The target is gluconokinase.

Target sequence: MAVVVMGVSGCGKSSVGSELVAALAARSRAARFVEGDEVHPQANVEKMAAGIPLDDDDRMPWLEALADMMREVTECGLWAVTSCSALKRAYRDTLRRRCGRGLVFVHLDVAEDVVAGRVAGREGHFMPAALVASQFESLEALATDEVGDRRGLVVDAGGGASCAETAESVADWLCRTVKY

Starting binder: MNYSEFSAEEFIEYPSENQDILERELKKLKRNGDYYALQFLKEFFYDVGQYKLGNMVKEVMEQ

Backbone model:
């Protein structure tokens, strides 16, 4: 299985993704975290080295490279886990098309005001509220056809559960829906 | 400087022109223990394709 932990910036996707690898291993599912920043196509690497911002024309080949690596990990008999914002359906569709069947999205769902509160800091002057808002403006929630066994899960990440507790819950769901 | 009034585009463009100012503000966040703000900014910059800025945040977090 390949798992994409997705959501807005500040939802905890990298922390939950790391904890999920451990939680799967505890359930006898050997897993590997795939670091998306390590799989950029050479053209993107060159732009990053030159300090040139990446755009959506650069994003799509990167999503394909990420999906290809996730598929390679699963073909080695491991579960693949990554963190990727995957905010738009088109990005998720690209990942699904390239990774194949067995790609699952886990959306760490968190309210905008919760994210804003988490990032405000002690002084509150540095972080423009517009950065948080722009993430939610970009977010296309998982559609009805994207949710369900072997497709996707929406998890409430705005409550009191730790990243470890969230990862345990996700691992339980994955292991129930993917029998061996 | 009161960044709270910036649009997302203004915030991206301003630090690109004044990176030493951004780095100073990021170090203040780290000294204050504002981990969520640092993690958010890193993820935000990467998500909008601003890898130079995102890497600056990452470096401050790792110091």
């Amino acid at each position: 299985m390949a798992v994409v932990v997705m959501g807005v910036s500040g939802c905890g996707k990298s922390s939950v993704g790391s904890e999920l690898v451990a939680a799967l291993a505890a359930r006898s599912r050997a897993a590997r975290f795939v670091e998306g920043d390590e799989v950029h196509p050479q053209a993107n690497v060159e732009k990053m080295a030159a300090g040139i911002p990446l755009d959506d024309d650069d994003r799509m080949p990167w999503l394909e490279a990420l999906a290809d690596m996730m598929r390679e990990v699963t073909e080695c008999g491991l579960w693949a886990v990554t963190s990727c914002s995957a905010l738009k359906r088109a990005y998720r569709d690209t990942l699904r098309r390239r990774c194949g069947r067995g790609l699952v999205f886990v959306h760490l769902d968190v309210a905008e005001d919760v994210v804003a509160g988490r990032v405000a800091g002690r002084e509150g002057h540095f972080m423009p509220a517009a950065l948080v808002a722009s993430q939610f403006e970009s977010l296309e929630a998982l559609a009805t056809d994207e949710v369900g066994d072997r497709r996707g899960l929406v998890v409430d990440a705005g409550g009191g559960a730790s990243c470890a507790e969230t990862a345990e819950s996700v691992a339980d769901w994955l292991c129930r829906t993917v029998k061996y | 400087m009161n960044y709270s009034e910036f649009s997302a585009e203004e915030f991206i463009e301003y630090p690109s022109e004044n990176q030493d100012i951004l780095e100073r503000e990021l170090k203040k966040l780290k000294r204050n223990g504002d981990y969520y703000a640092l993690q958010f900014l890193k993820e935000f910059f990467y998500d909008v394709g601003q890898y130079k800025l995102g890497n600056m945040v990452k470096e401050v977090m790792e110091q």

All structures and binding effects here are model predictions, and experiments might show otherwise.

Problem: Is a mutant with histidine in place of the binder's Ala8 and threonine in place of Asp47 a worse binder? Ala8, in the first helix, grazes the target. Asp47, in the third, forms a salt bridge with the target's Arg59 and hydrogen-bonds to Ser85 and Gln135.

Solution: Yes, it is predicted to be worse. His8 finds no lasting partner, and Thr47 keeps only a backbone bond to Arg59. Losing the carboxylate probably hurts.

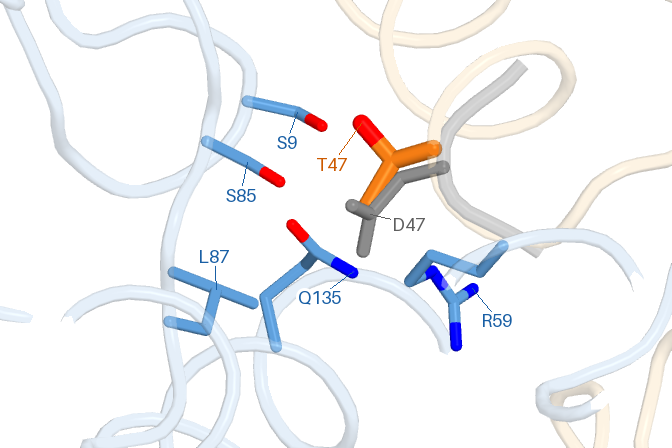
Threonine in place of Asp47 near the target's Arg59, Ser85 and Gln135, with the old side chain gray, the new one orange and target residues blue. In every panel, a dashed line is a polar contact in that particular model; a bond that most other predictions lack is treated as absent in the text.

Problem: Do phenylalanine in place of Tyr3 and valine in place of Ala8 impair binding? Tyr3, in the opening loop, rests on the target's Phe126, while Ala8 skims Ala130 and Leu131.

Solution: No, predicted binding improves, making this the current lead. Phe3 also reaches the target's Pro128, and Val8 settles against Ala130 and Leu131. Both plausibly suit this nonpolar patch.

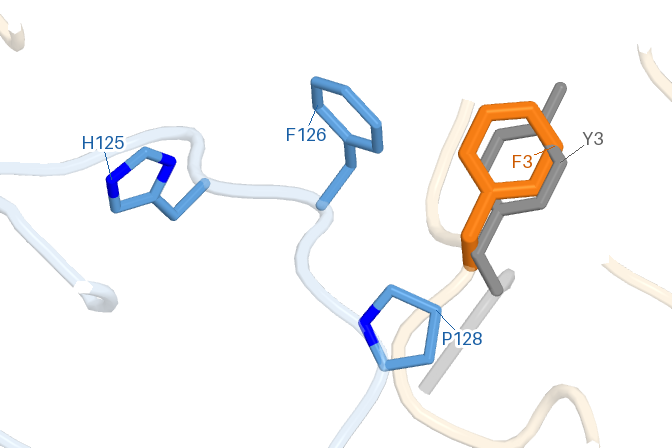
Phenylalanine in place of Tyr3, beside the target's Phe126 and Pro128.

Problem: Isoleucine in place of Leu22, leucine in place of Glu25 and serine in place of Leu29: keep or toss? All three original residues lean on the target's Phe126 from the second helix.

Solution: Toss, as modelled binding worsens. Ile22 loses contact and Leu25 only brushes the ring, though Ser29 still touches it. Phe126 is probably less snugly covered.

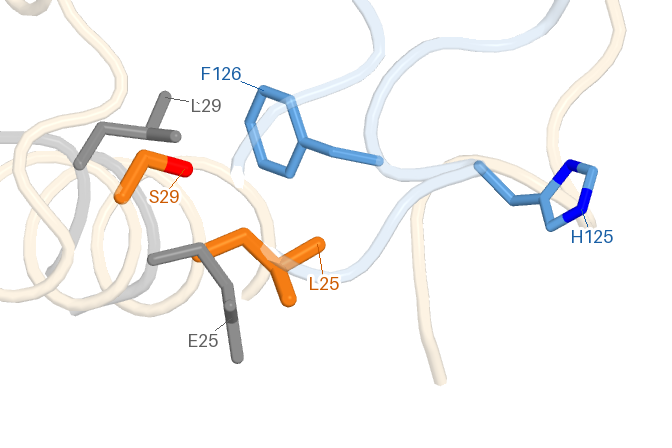
Serine in place of Leu29 and leucine in place of Glu25, by the target's His125 and Phe126.

Problem: What do phenylalanine in place of Tyr36 and glutamate in place of Phe40 do to binding? Both sit in the third helix, Tyr36 against the target's Arg118 and Phe40 among Val115, Val119, Met127, Leu131 and Val132.

Solution: Predicted binding falls sharply. The mutant cannot be placed reliably, so its contacts are unknown, but burying a charge in that greasy pocket is a likely cause.

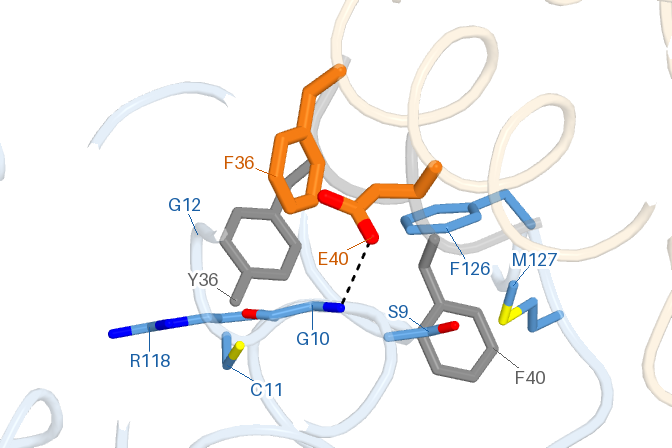
Glutamate in place of Phe40 and phenylalanine in place of Tyr36, with the target's Arg118, Phe126 and Met127.

Problem: Is binding worse with threonine in place of Pro15, asparagine in place of Tyr36 and tryptophan in place of Phe44? Pro15 has no steady target contact, Tyr36 meets the target's Arg118, and Phe44, in the third helix, lies against Leu131 and Gln135.

Solution: No, it is predicted to be far better, and this becomes the current lead. Thr15 stays clear and Asn36 makes only glancing contact. Trp44 keeps the packing and adds hydrogen bonds to the target's Ser134 and Leu131 backbone. A large ring that can donate a hydrogen bond may explain the gain, though the mutations come together.

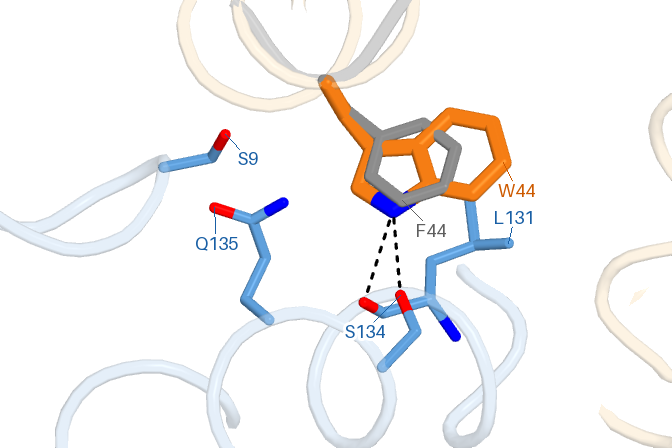
Tryptophan in place of Phe44, near the target's Leu131, Ser134 and Gln135.

Problem: Do aspartate in place of Asn36, tyrosine in place of Phe40 and phenylalanine in place of Leu41 impair binding? Asn36 skims the target's Arg118, Phe40 fills the greasy pocket, and Leu41 touches Phe126 and Met127.

Solution: Yes, computed binding suffers badly. Asp36 remains peripheral, Tyr40 hydrogen-bonds to the target's backbone at Leu131 and Val132, and Phe41 reaches Leu131, but Trp44 loses its bond to Ser134. The extra bulk may crowd the site.

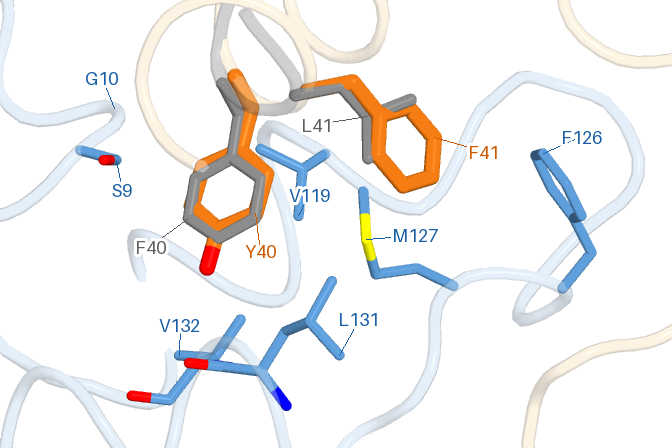
Tyrosine in place of Phe40 and phenylalanine in place of Leu41, near the target's Met127, Leu131 and Val132.

Problem: Keep or toss alanine in place of Ser4, aspartate in place of Glu43 and isoleucine in place of Lys52? Ser4 pairs backbones with the target's His125, Glu43 bonds to Lys13 and the Gly10 backbone, and Lys52, in the fourth helix, touches Gly51.

Solution: Toss, since predicted binding drops. Ala4 keeps its pairing and Ile52 shifts to the target's Met48. Asp43 holds the Lys13 salt bridge but misses Gly10, perhaps because it is shorter.

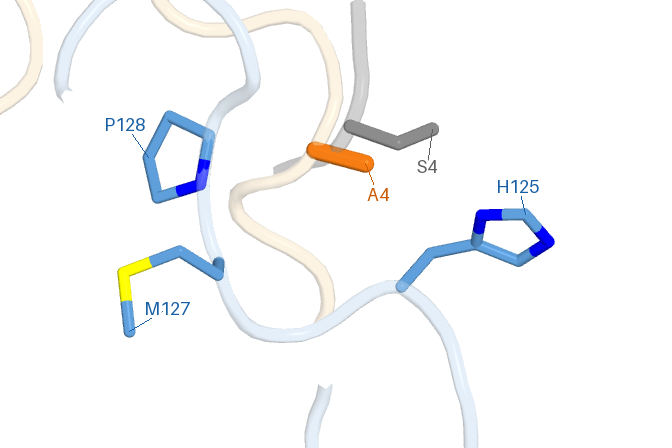
Alanine in place of Ser4, beside the target's His125, Met127 and Pro128.

Problem: What happens with asparagine in place of Asp34, aspartate in place of Asn36 and methionine in place of Trp44? Asp34, in a loop, bonds to the target's Arg122 backbone, Asn36 grazes Arg118, and Trp44 engages Leu131, Ser134 and Gln135.

Solution: Modelled binding is much weaker. Asp36 rests on Arg118, but Asn34 loses its bond, and Met44 gives up Ser134, Gln135 and the bond to Leu131. Methionine probably cannot replace the ring's breadth or hydrogen bonding.

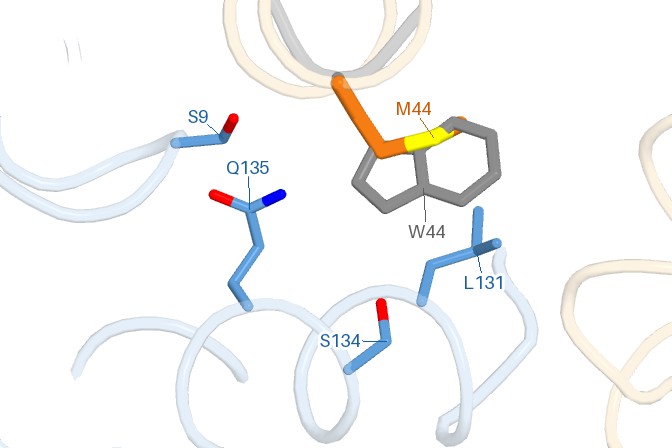
Methionine in place of Trp44, near the target's Leu131, Ser134 and Gln135.

Problem: Is the binder worse with methionine in place of Trp44 and serine in place of Asp47? Both original side chains contact the target's Gln135, with Trp44 also bonding to Ser134 and Asp47 to Ser85.

Solution: Yes, far worse in the prediction. Met44 touches only the target's Leu131, and Ser47 retains just the backbone bond to Arg59. Neighbouring anchors seem to fail together.

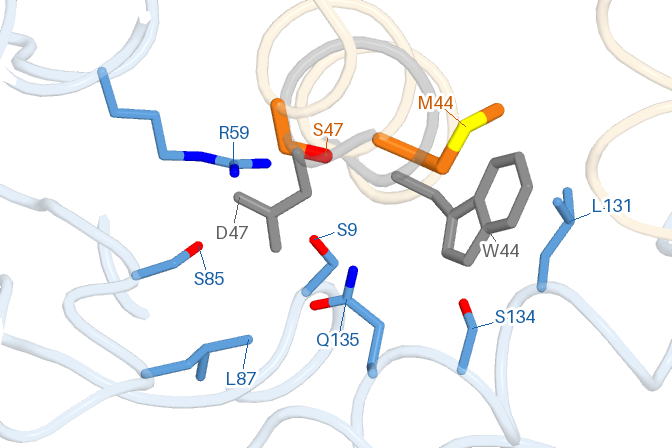
Methionine in place of Trp44 and serine in place of Asp47, with the target's Arg59, Ser85, Leu131 and Gln135.

Problem: Do threonine in place of Asn2, methionine in place of Phe6 and aspartate in place of Gly49 impair binding? Among these loop residues, Asn2 touches the target's His125, Phe6 touches Pro128, and Gly49 pairs backbones with Leu54.

Solution: Yes, binding is expected to weaken. Thr2 and Met6 lose most contact. Asp49 gains a salt bridge to the target's Arg59, but loses Leu54 and sits near Asp56, whose like charge may repel it.

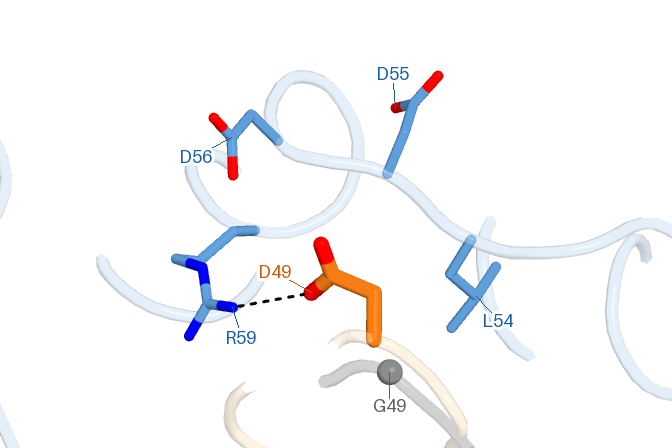
Aspartate in place of Gly49, among the target's Leu54, Asp56 and Arg59.

Problem: Methionine in place of Phe40 and threonine in place of Lys52: keep or toss? Phe40 occupies the target's nonpolar pocket, and Lys52 rests against its Gly51.

Solution: Toss, because computed binding declines. Met40 reaches most of the pocket but misses the target's Val115, while Thr52 just brushes Met48. A flexible chain may fill the space less well than a ring.

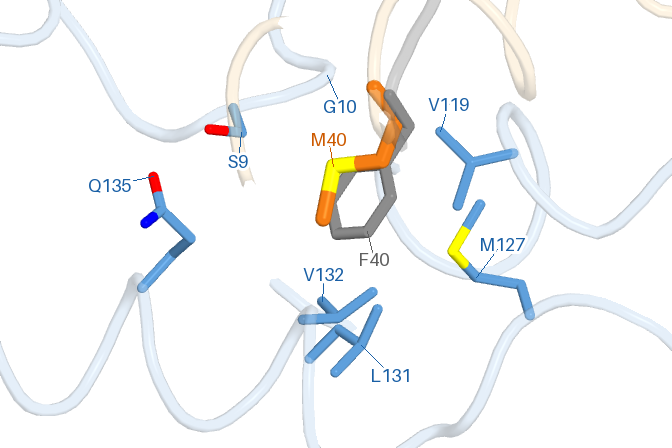
Methionine in place of Phe40, near the target's Val119, Met127, Leu131 and Val132.

Problem: How do glutamine in place of Trp44 and asparagine in place of Tyr46 affect binding? Trp44 lies across the target's Leu131 and Gln135, and Tyr46, on the same helix, meets Asp37.

Solution: They severely impair predicted binding. Gln44 bonds to the target's Ser9 but loses Leu131 and Ser134, and Asn46 scarcely reaches Asp37. Polar groups apparently cannot make up for the lost aromatic surface.

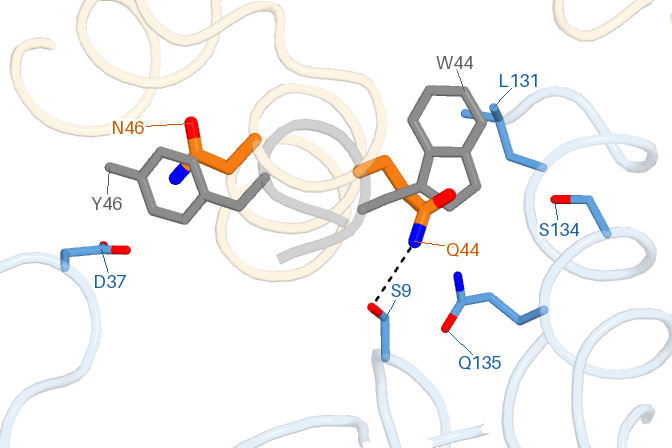
Glutamine in place of Trp44 and asparagine in place of Tyr46, with the target's Ser9, Asp37 and Leu131.

Problem: Is a mutant with glutamine in place of Glu25 and glycine in place of Asp47 worse than the current lead? Glu25 touches the target's Phe126, and Asp47 bonds to Arg59, Ser85 and Gln135.

Solution: Yes, it is modelled as weaker. Gln25 keeps its contact, but Gly47 holds only Arg59, through its backbone. The missing carboxylate is again the likely cost, and glycine may also loosen the helix.

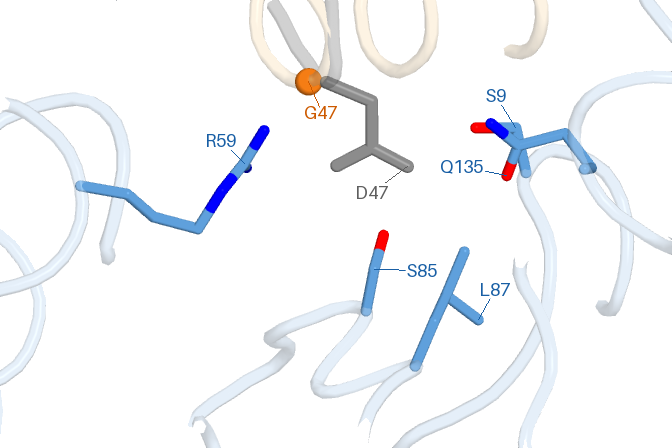
Glycine in place of Asp47, near the target's Arg59, Ser85 and Gln135.

Problem: Do histidine in place of Ser7, asparagine in place of Asp34 and tyrosine in place of Asn36 hurt binding? Ser7 grazes the target's Ala130, Asp34 holds Gly121 and Arg122, and Asn36 skims Arg118 and Val119.

Solution: Yes, predicted binding is reduced. His7 changes little, and Tyr36 adds packing and a bond to the target's Gly10. However, Asn34 shifts to Val119 and the binder's Asn32 releases Arg122, losses that may outweigh those gains.

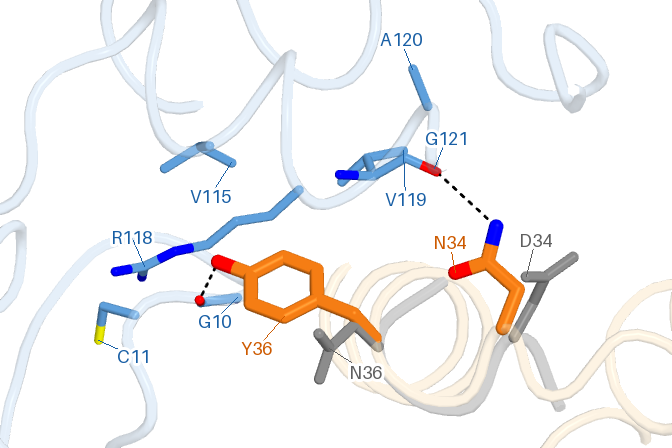
Asparagine in place of Asp34 and tyrosine in place of Asn36, by the target's Gly10, Arg118 and Val119.

Problem: Keep or toss aspartate in place of Asn2 and alanine in place of Val8? Asn2 contacts the target's His125, and Val8 sits against Ala130 and Leu131.

Solution: Either, as predicted binding is about the same, and the current lead stays. Asp2 still meets His125, while Ala8 makes lighter contact. Valine's extra packing seems dispensable here.

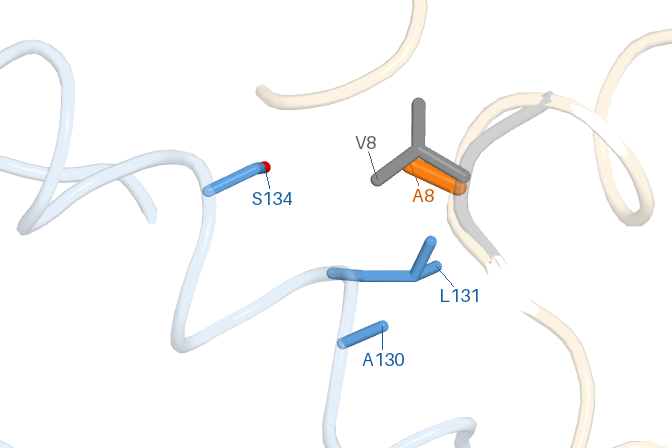
Alanine in place of Val8, beside the target's Ala130, Leu131 and Ser134.

Problem: What do glutamate in place of Asp34 and phenylalanine in place of Trp44 do to binding? Asp34 bonds to the target's Arg122 backbone, and Trp44 to Ser134 and the Leu131 backbone.

Solution: They weaken modelled binding. Glu34 touches only the target's Gly121. Phe44 still lies against Leu131, but its ring cannot donate a hydrogen bond. Either loss could be responsible.

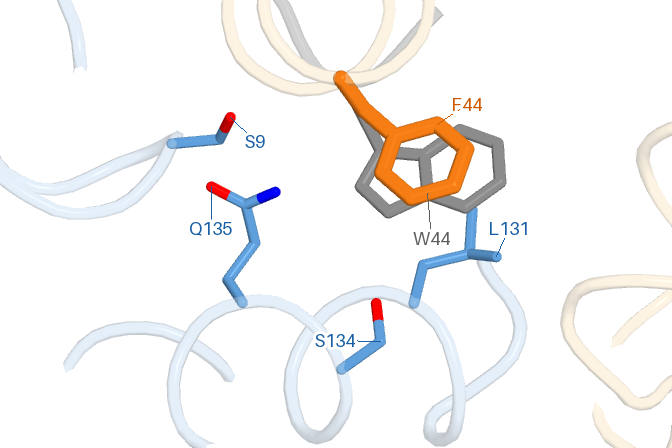
Phenylalanine in place of Trp44, near the target's Leu131, Ser134 and Gln135.

The best design overall carries Phe3, Val8, Thr15, Asn36 and Trp44, and is predicted to bind far better than the starting binder.

Final binder: MNFSEFSVEEFIEYTSENQDILERELKKLKRNGDYNALQFLKEWFYDVGQYKLGNMVKEVMEQ

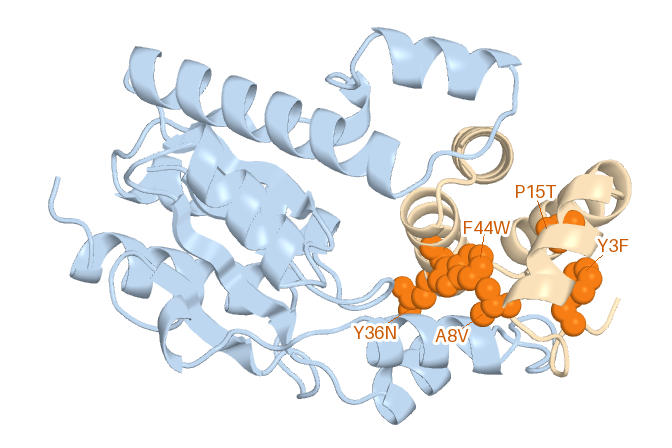
The final complex, with the target pale blue, the binder pale orange and side chains that differ from the start as orange spheres.

The predictions favor a binder anchored by its third helix, though no mutation was tested alone. They prefer phenylalanine at 40 for the target's nonpolar pocket, tryptophan at 44 for Leu131 and Ser134, glutamate at 43 for Lys13 and Gly10, and aspartate at 47 for Ser85 and Gln135. Around that core, they favor nonpolar cover for the target's Phe126 and Pro128, aspartate at binder position 34 beside Arg122, and glycine at 49 against Leu54. They argue against charge or extra bulk in the pocket, smaller residues at 44, removing the carboxylate at 47, and placing an acid near the target's Asp56.